# Side-chain replacements in a nanobody designed against a DUF1652 protein

The target is a DUF1652 domain-containing protein from the Pseudomonas syringae group.

Target sequence: MFSKTDIQRVLETAFLPSRCECVVASNETFSVKLLHPQSGDIQLYVMGLSFSEVESSRSIARLVLSLREQRDLMGQMELSMRRLA

Starting nanobody, numbered sequentially along the chain: QVQLVESGGGLVQAGGSLRLSCAASGFTISGYTVGWYRQAPGKEREFVAAINGLLDLIYYADSVKGRFTISRDNAKNTVYLQMNSLKPEDTAVYYCAVIRYIGAYGEDGPLYWGQGTQVTVSS

Computed backbone of the complex, before any changes:
Amino acid sequence: MFSKTDIQRVLETAFLPSRCECVVASNETFSVKLLHPQSGDIQLYVMGLSFSEVESSRSIARLVLSLREQRDLMGQMELSMRRLA
Amino acid sequence: QVQLVESGGGLVQAGGSLRLSCAASGFTISGYTVGWYRQAPGKEREFVAAINGLLDLIYYADSVKGRFTISRDNAKNTVYLQMNSLKPEDTAVYYCAVIRYIGAYGEDGPLYWGQGTQVTVSS
């Protein structure tokens, strides 16, 4: 139902204000990199995501929610580490 | 306070097994990518394995696939590395880390490192 291009377009707009770089890595896999909109620092980078896991609107939405949560948790960890100093 | 404490290192003969543990405090391990790096004398730290419970992802370096197994116990807030069929080349200090990246494993990927545990594999 969804083409690889459609999946990329959806993912690339799903994480604003973070920039999302969604890159096809092989016939079967892709990567997602989320970048801070101002500094360009990497907030999250996941390789080896499978196109077979994003065949539907529901599975794409699940991935987006999981990646947003992961980005937020990594951000929380980074702030926590700075406060320890 | 975020803390990672590695244990389970030691001296083992080639072909043997060890199980490393990484106990975490100050955060819930299952929501993060946590894994293992190692550093042999005179070499840079290299990625070994990682697990992310939120994304259901596990990844291994090619050099350890089929011999090492990463797992977690959420009740103990602990990640494990089961190391089988050990080789002298596996001799290193093994570090637990909270990892920003899956699949791109430079030394600058981890947000936080444990103190390390020594693994020595004799021939």

All structures and binding effects described here are computational predictions, and none is a laboratory measurement.

## The helical face and the neighbouring strand

The first variant combines N52H in CDR2 with R100I in CDR3. The binder's N52 hydrogen-bonds to target Q70, while its R100 only grazes target M74. Under these replacements, binding is predicted to be worse, and the starting design remains the parent sequence. No reliable binding pose emerges, and either change could be responsible.

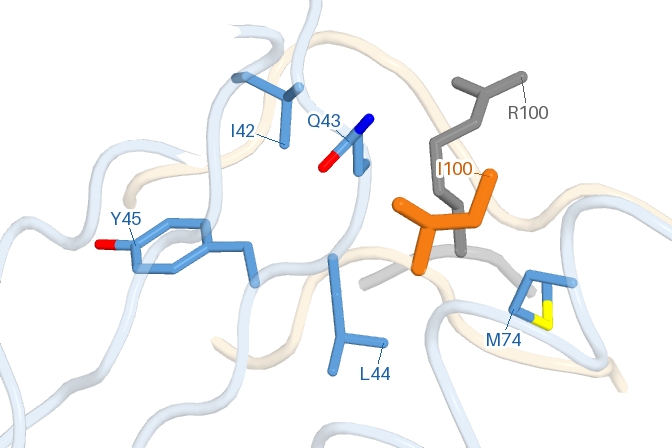
R100I beside target I42, Q43, L44, Y45 and M74, with the old side chain in gray, the new one in orange and target residues in blue. Here and below, any dashes link polar atoms that lie close in one sampled model; a bond that most other predictions lack is treated as absent in the text.

G31L replaces a CDR1 glycine whose backbone hydrogen-bonds to target Q70. This change is likely beneficial for binding, and it enters the parent sequence. The leucine packs on target L73, probably covering a nonpolar surface that glycine cannot reach. Elsewhere, binder R100 gains a backbone hydrogen bond with target Y45, and binder V98 and L111 reach target M74 and E78, respectively. CDR2 gives up contacts with target S66 and E69.

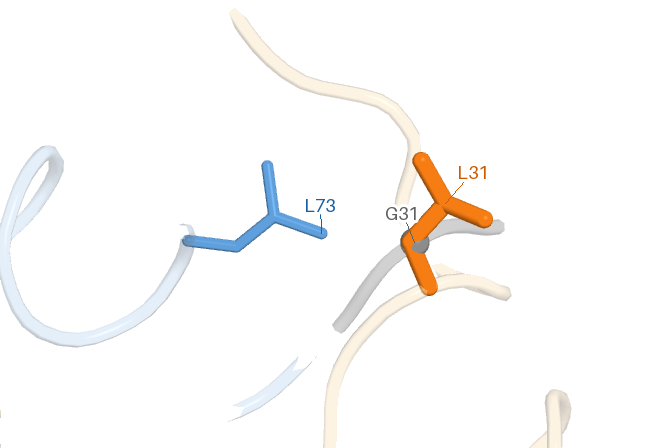
G31L beside target L73.

L55G removes a CDR2 side chain that rests on target V46. The variant is predicted to bind far worse and is set aside. It has no dependable pose, plausibly because glycine both removes the hydrophobic contact and makes the loop more flexible.

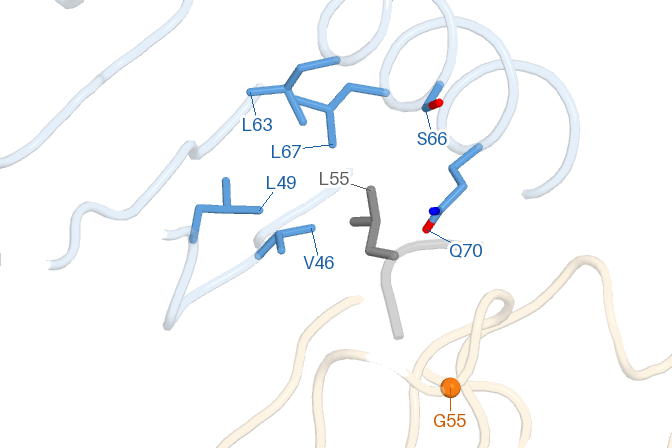
L55G, laid onto the pose of the parent sequence, with target V46, L49, L63, S66, L67 and Q70.

Y32F removes the hydroxyl from a CDR1 ring lying against target L73, M74 and M77. The replacement is predicted to enhance affinity and is kept. Phenylalanine touches the same residues, so the contacts alone do not explain the gain, although a less polar ring may suit this nonpolar patch.

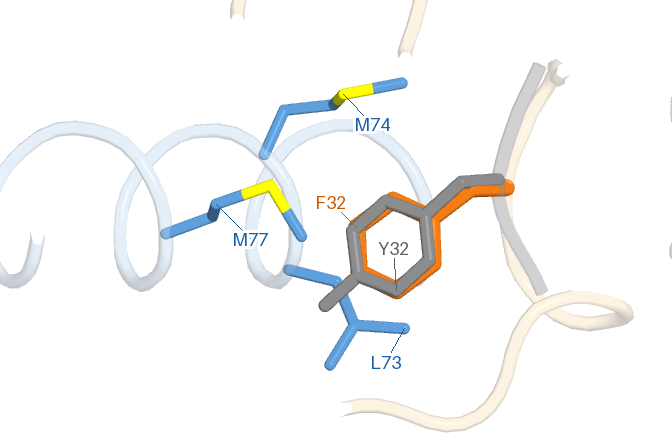
Y32F against target L73, M74 and M77.

Y59P and R100Q are introduced together. In CDR2, Y59 packs on target M47 and hydrogen-bonds to its backbone, while binder R100 pairs with the backbone of target Y45 and touches M74. The computed effect on binding is strongly destabilizing, and the parent sequence stands. No credible pose is found. Proline cannot reproduce the tyrosine's contacts and glutamine lacks arginine's charge, but their effects cannot be separated.

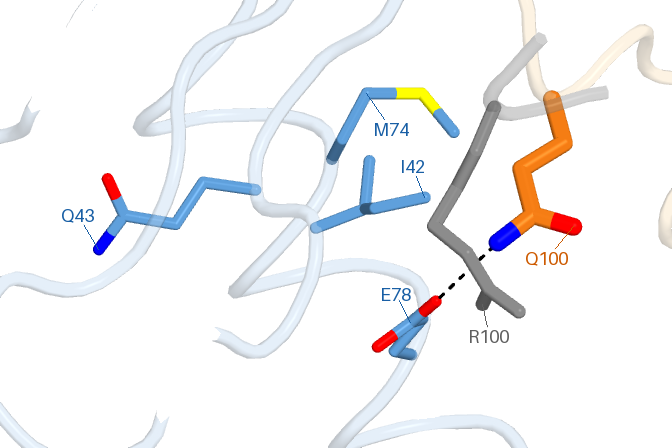
R100Q near target I42, Q43, M74 and E78.

R100F and L111V both alter CDR3, where R100 contacts target Y45 and M74, and L111 lies across target M74, M77, E78 and M81. Binding is expected to be far worse, and neither replacement is kept. The pose is again unresolved. A rigid ring may fit poorly in place of arginine, or valine may be too short to span the helical surface.

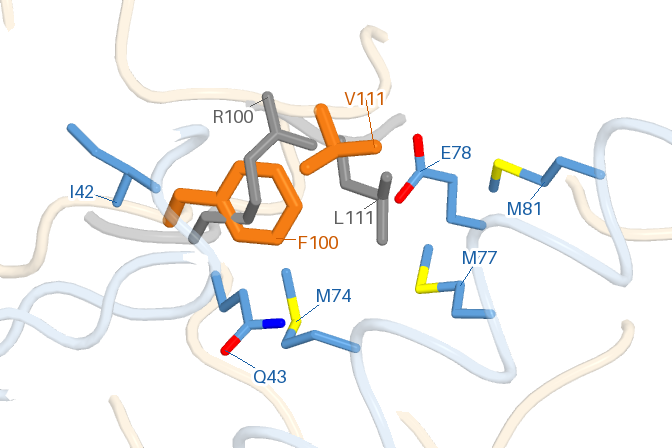
R100F and L111V with target I42, Q43, M74, M77, E78 and M81.

L31R and T33I return to CDR1, where L31 packs on target L73 and T33 lightly brushes target Q70. The pair is likely beneficial for binding, and both join the parent sequence. R31 keeps the L73 contact, forms a salt bridge with target E69 and restores the backbone hydrogen bond to Q70. I33 packs on Q70, and binder R100 gains a salt bridge with target E78. Arginine seems suited to position 31 because it offers both a nonpolar stem and a charged tip, though I33 may share the credit.

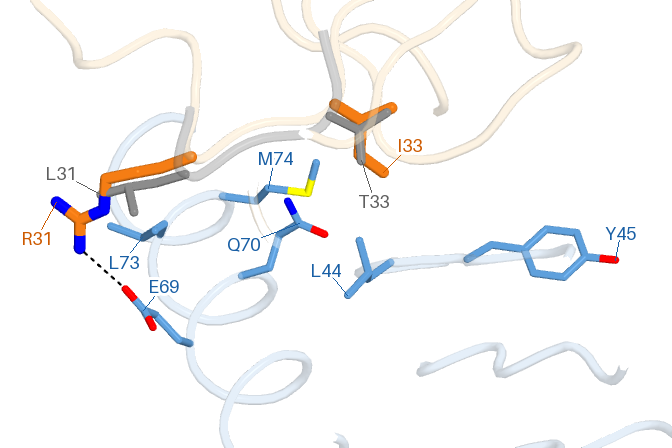
L31R and T33I among target L44, Y45, E69, Q70, L73 and M74.

## The surface around target V46 and M47

The next variant carries N52Y, L54R, Y59D and L111I. In the parent sequence, N52 hydrogen-bonds to target Q70, L54 packs on target S66, E69 and Q70, Y59 holds target M47, and L111 covers target M74, M77 and E78. The interface is predicted to bind worse, so the variant is dropped.

Several new contacts nevertheless appear. Binder Y52 keeps the Q70 hydrogen bond and reaches target V46, while R54 hydrogen-bonds to target S66 and forms a salt bridge with E69. However, binder D59 makes no steady contact, I111 loses target E78, and L55 shifts from target V46 to L63. These losses may outweigh the additions.

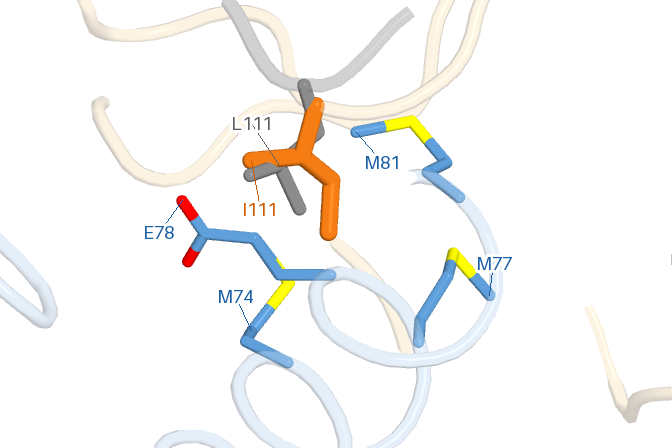
L111I beside target M74, M77, E78 and M81.

Y59V alone replaces the binder tyrosine that packs on target M47 and hydrogen-bonds to its backbone. It is predicted to lower affinity sharply and is discarded. Valine makes no lasting contact with the target. This single change suggests that the position needs tyrosine's reach, its hydroxyl or both.

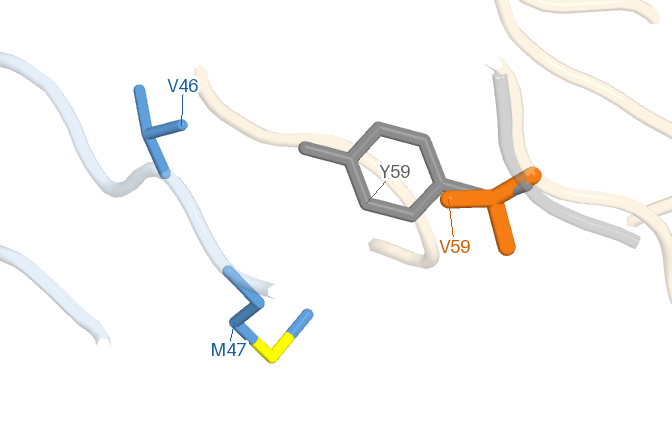
Y59V near target V46 and M47.

L54M and I102V alter a CDR2 leucine lying on target S66, E69 and Q70 and a CDR3 isoleucine that scarcely meets target M47. The modelled effect on binding is stabilizing, and both are carried forward. M54 keeps the leucine's partners, while V102 now packs on M47. Flexible methionine may follow the helix more closely, or the smaller valine may let CDR3 settle against the target.

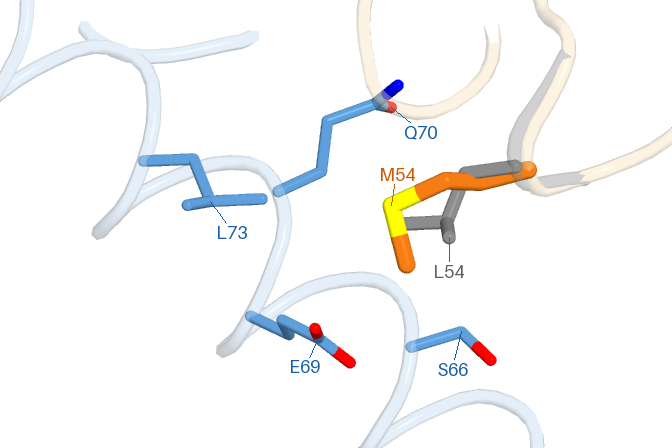
L54M against target S66, E69, Q70 and L73.

L57K and V102G change a CDR2 leucine in faint contact with target residues V46 to L49, along with the valine on target M47. Predicted binding is worse, and the parent sequence is unchanged. K57 packs on target G48 and L49, hydrogen-bonds to the G48 backbone and forms a salt bridge with target E53. Binder Y105 also gains a hydrogen bond to target Y45, but G102 only skims Y45 and M47. Exposed polar contacts may be poor compensation for lost packing.

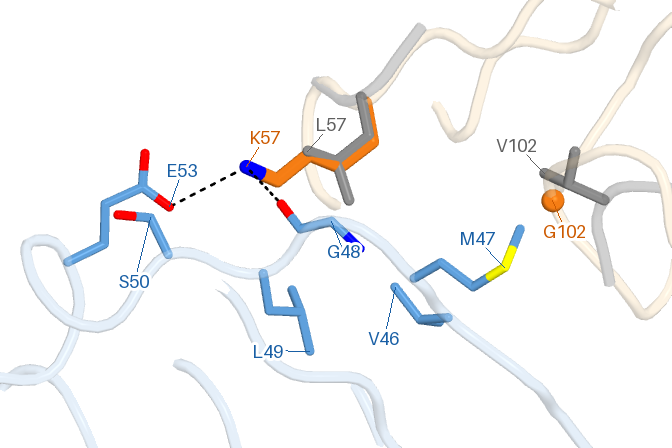
L57K and V102G with target V46, M47, G48, L49, S50 and E53.

## The rim of the interface and the CDR3 loop

F27R and D108Y replace a CDR1 ring that packs on target M77 and a CDR3 aspartate with no steady target contact at this stage. Together they are likely to be highly detrimental to binding, and neither is retained. R27 only grazes target L73 and Q76, Y108 finds no stable partner, and binder L111 loses target E78. Removing the ring from M77 is a plausible cause, even though binder Y112 now touches that methionine. An effect of D108Y on loop shape is also possible.

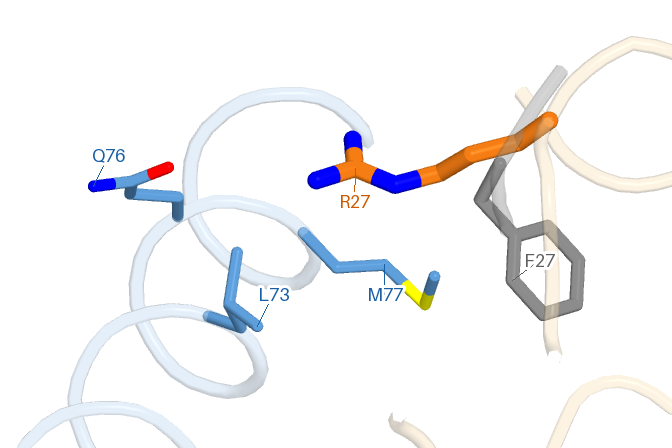
F27R near target L73, Q76 and M77.

S30R in CDR1 accompanies Y101G, G103Y and A104F in CDR3. Of the original residues, only Y101 steadily contacts the target, packing on I42 and Y45. This variant is predicted to bind better and becomes the parent sequence. Y103 takes over both contacts, G101 just brushes target Y45, and R30 and F104 have no steady partners. The ring may meet the same patch more comfortably from its new position, but no single replacement can be credited.

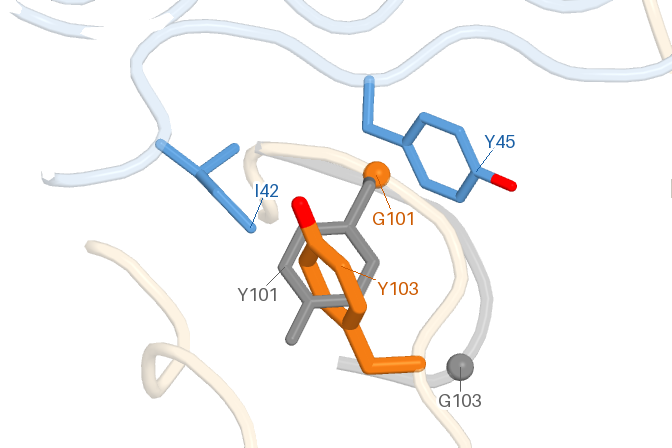
Y101G and G103Y beside target I42 and Y45.

F32Y and Y103S change the binder's ring on target L73, M74 and M77 and its ring on target I42 and Y45. Predicted affinity is roughly preserved, and the parent sequence is retained. Y32 keeps the same partners, S103 touches target Y45 and M47, and binder F104 takes up the contact with I42. The neighbouring ring may thus compensate for the lost tyrosine. Any cost of restoring the hydroxyl at position 32 is either small here or offset by Y103S.

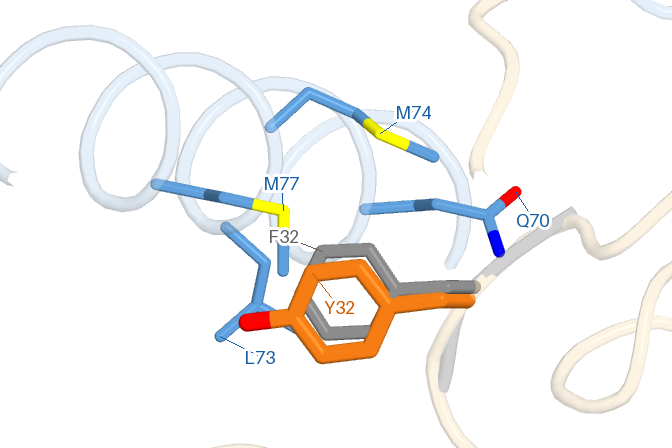
F32Y with target Q70, L73, M74 and M77.

## CDR2 and its neighbouring loops

R31I, I33N, L55F and Y59F are made together. Binder R31 contacts target E69, Q70 and L73, I33 now packs on target M74, L55 rests on target V46, and Y59 engages target M47. The computed effect on binding is severely destabilizing, and the variant is set aside.

F55 spreads across target V46, L49, L63, S66 and L67. However, I31 lacks the E69 salt bridge, N33 makes only glancing contacts with target Y45 and Q70, and F59 packs on M47 without the hydrogen bond. Binder Y103 also loses target I42. Any of these losses could contribute, and the broader footprint of F55 need not mean a better fit.

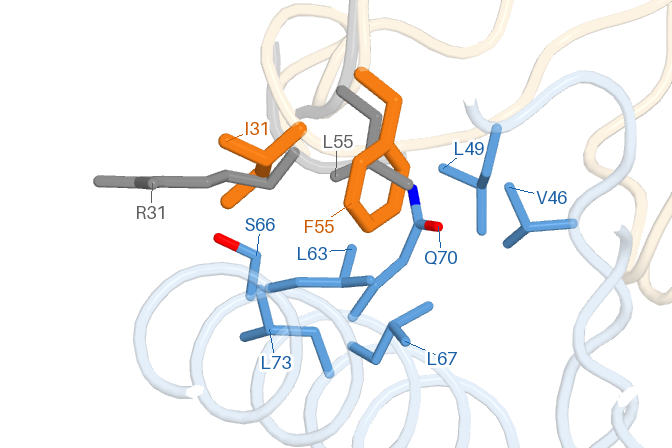
L55F and R31I among target V46, L49, L63, S66, L67, Q70 and L73.

L57A shortens the binder leucine that lightly touches target V46, M47, G48 and L49. Binding is expected to be worse, so leucine stays. Alanine has no steady target contact. The leucine's faint contacts may matter collectively, or its bulk may support CDR2.

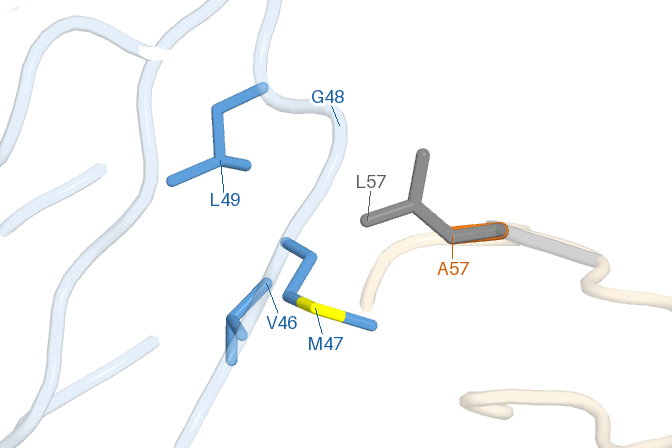
L57A near target V46, M47, G48 and L49.

Y59G and R100G remove the tyrosine on target M47 and an arginine that by now packs on target I42 and Q43, hydrogen-bonds to the backbones of I42 and Y45, and forms a salt bridge with E78. The pair is likely to be very detrimental to binding and is not adopted. No trustworthy pose remains, consistent with losing contacts to both the strand region and the helix.

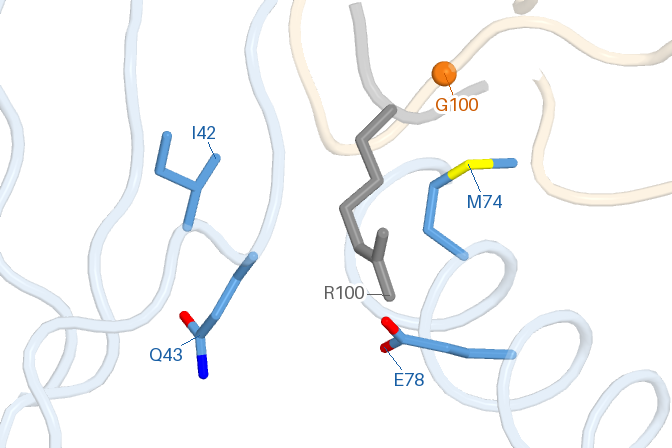
R100G with target I42, Q43, M74 and E78.

## What the target favors

The best design overall carries S30R, G31R, Y32F, T33I, L54M, Y101G, I102V, G103Y and A104F. It is predicted to bind far better than the starting nanobody, and its interface is modelled with confidence.

Final sequence: QVQLVESGGGLVQAGGSLRLSCAASGFTIRRFIVGWYRQAPGKEREFVAAINGMLDLIYYADSVKGRFTISRDNAKNTVYLQMNSLKPEDTAVYYCAVIRGVYFYGEDGPLYWGQGTQVTVSS

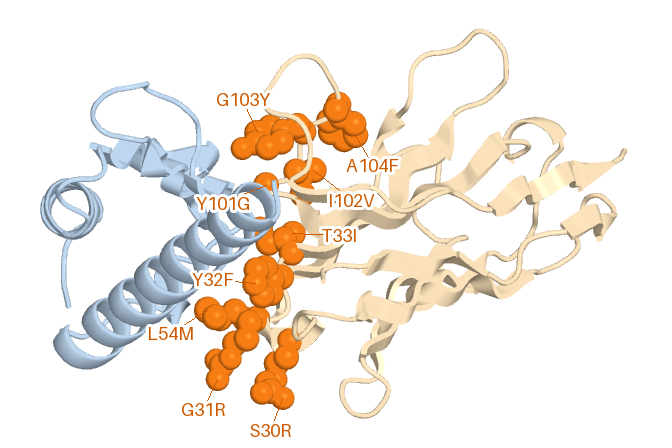
The final complex, with the target in pale blue, the binder in pale orange and side chains that differ from the start as orange spheres.

On the target's helical face, the predictions favor nonpolar cover for L73, M74, M77 and M81, supplied by binder F27, F32, I33, L111 and Y112. Position 32 takes an aromatic ring, with phenylalanine preferred in the one direct comparison. Nearby, binder R31 pairs with target E69, N52 hydrogen-bonds to target Q70, and M54 packs against both.

Along the strand and its flanking loops, the predictions favor leucines at binder positions 55 and 57, tyrosine at 59 and valine at 102 around target V46 and M47. They also favor a CDR3 ring, from position 103 or possibly 104, on target I42. Binder R100 links this region to target E78. Every variant replacing that arginine fares worse in prediction, although each carries a second change.

The clearest changes to avoid are those that shrink L55, L57 or Y59, each of which lowers predicted binding on its own. Replacing F27, N52 or L111 also looks unfavorable, on evidence from combined replacements only. New salt bridges or broader packing do not ensure better predicted binding when established contacts are lost with them.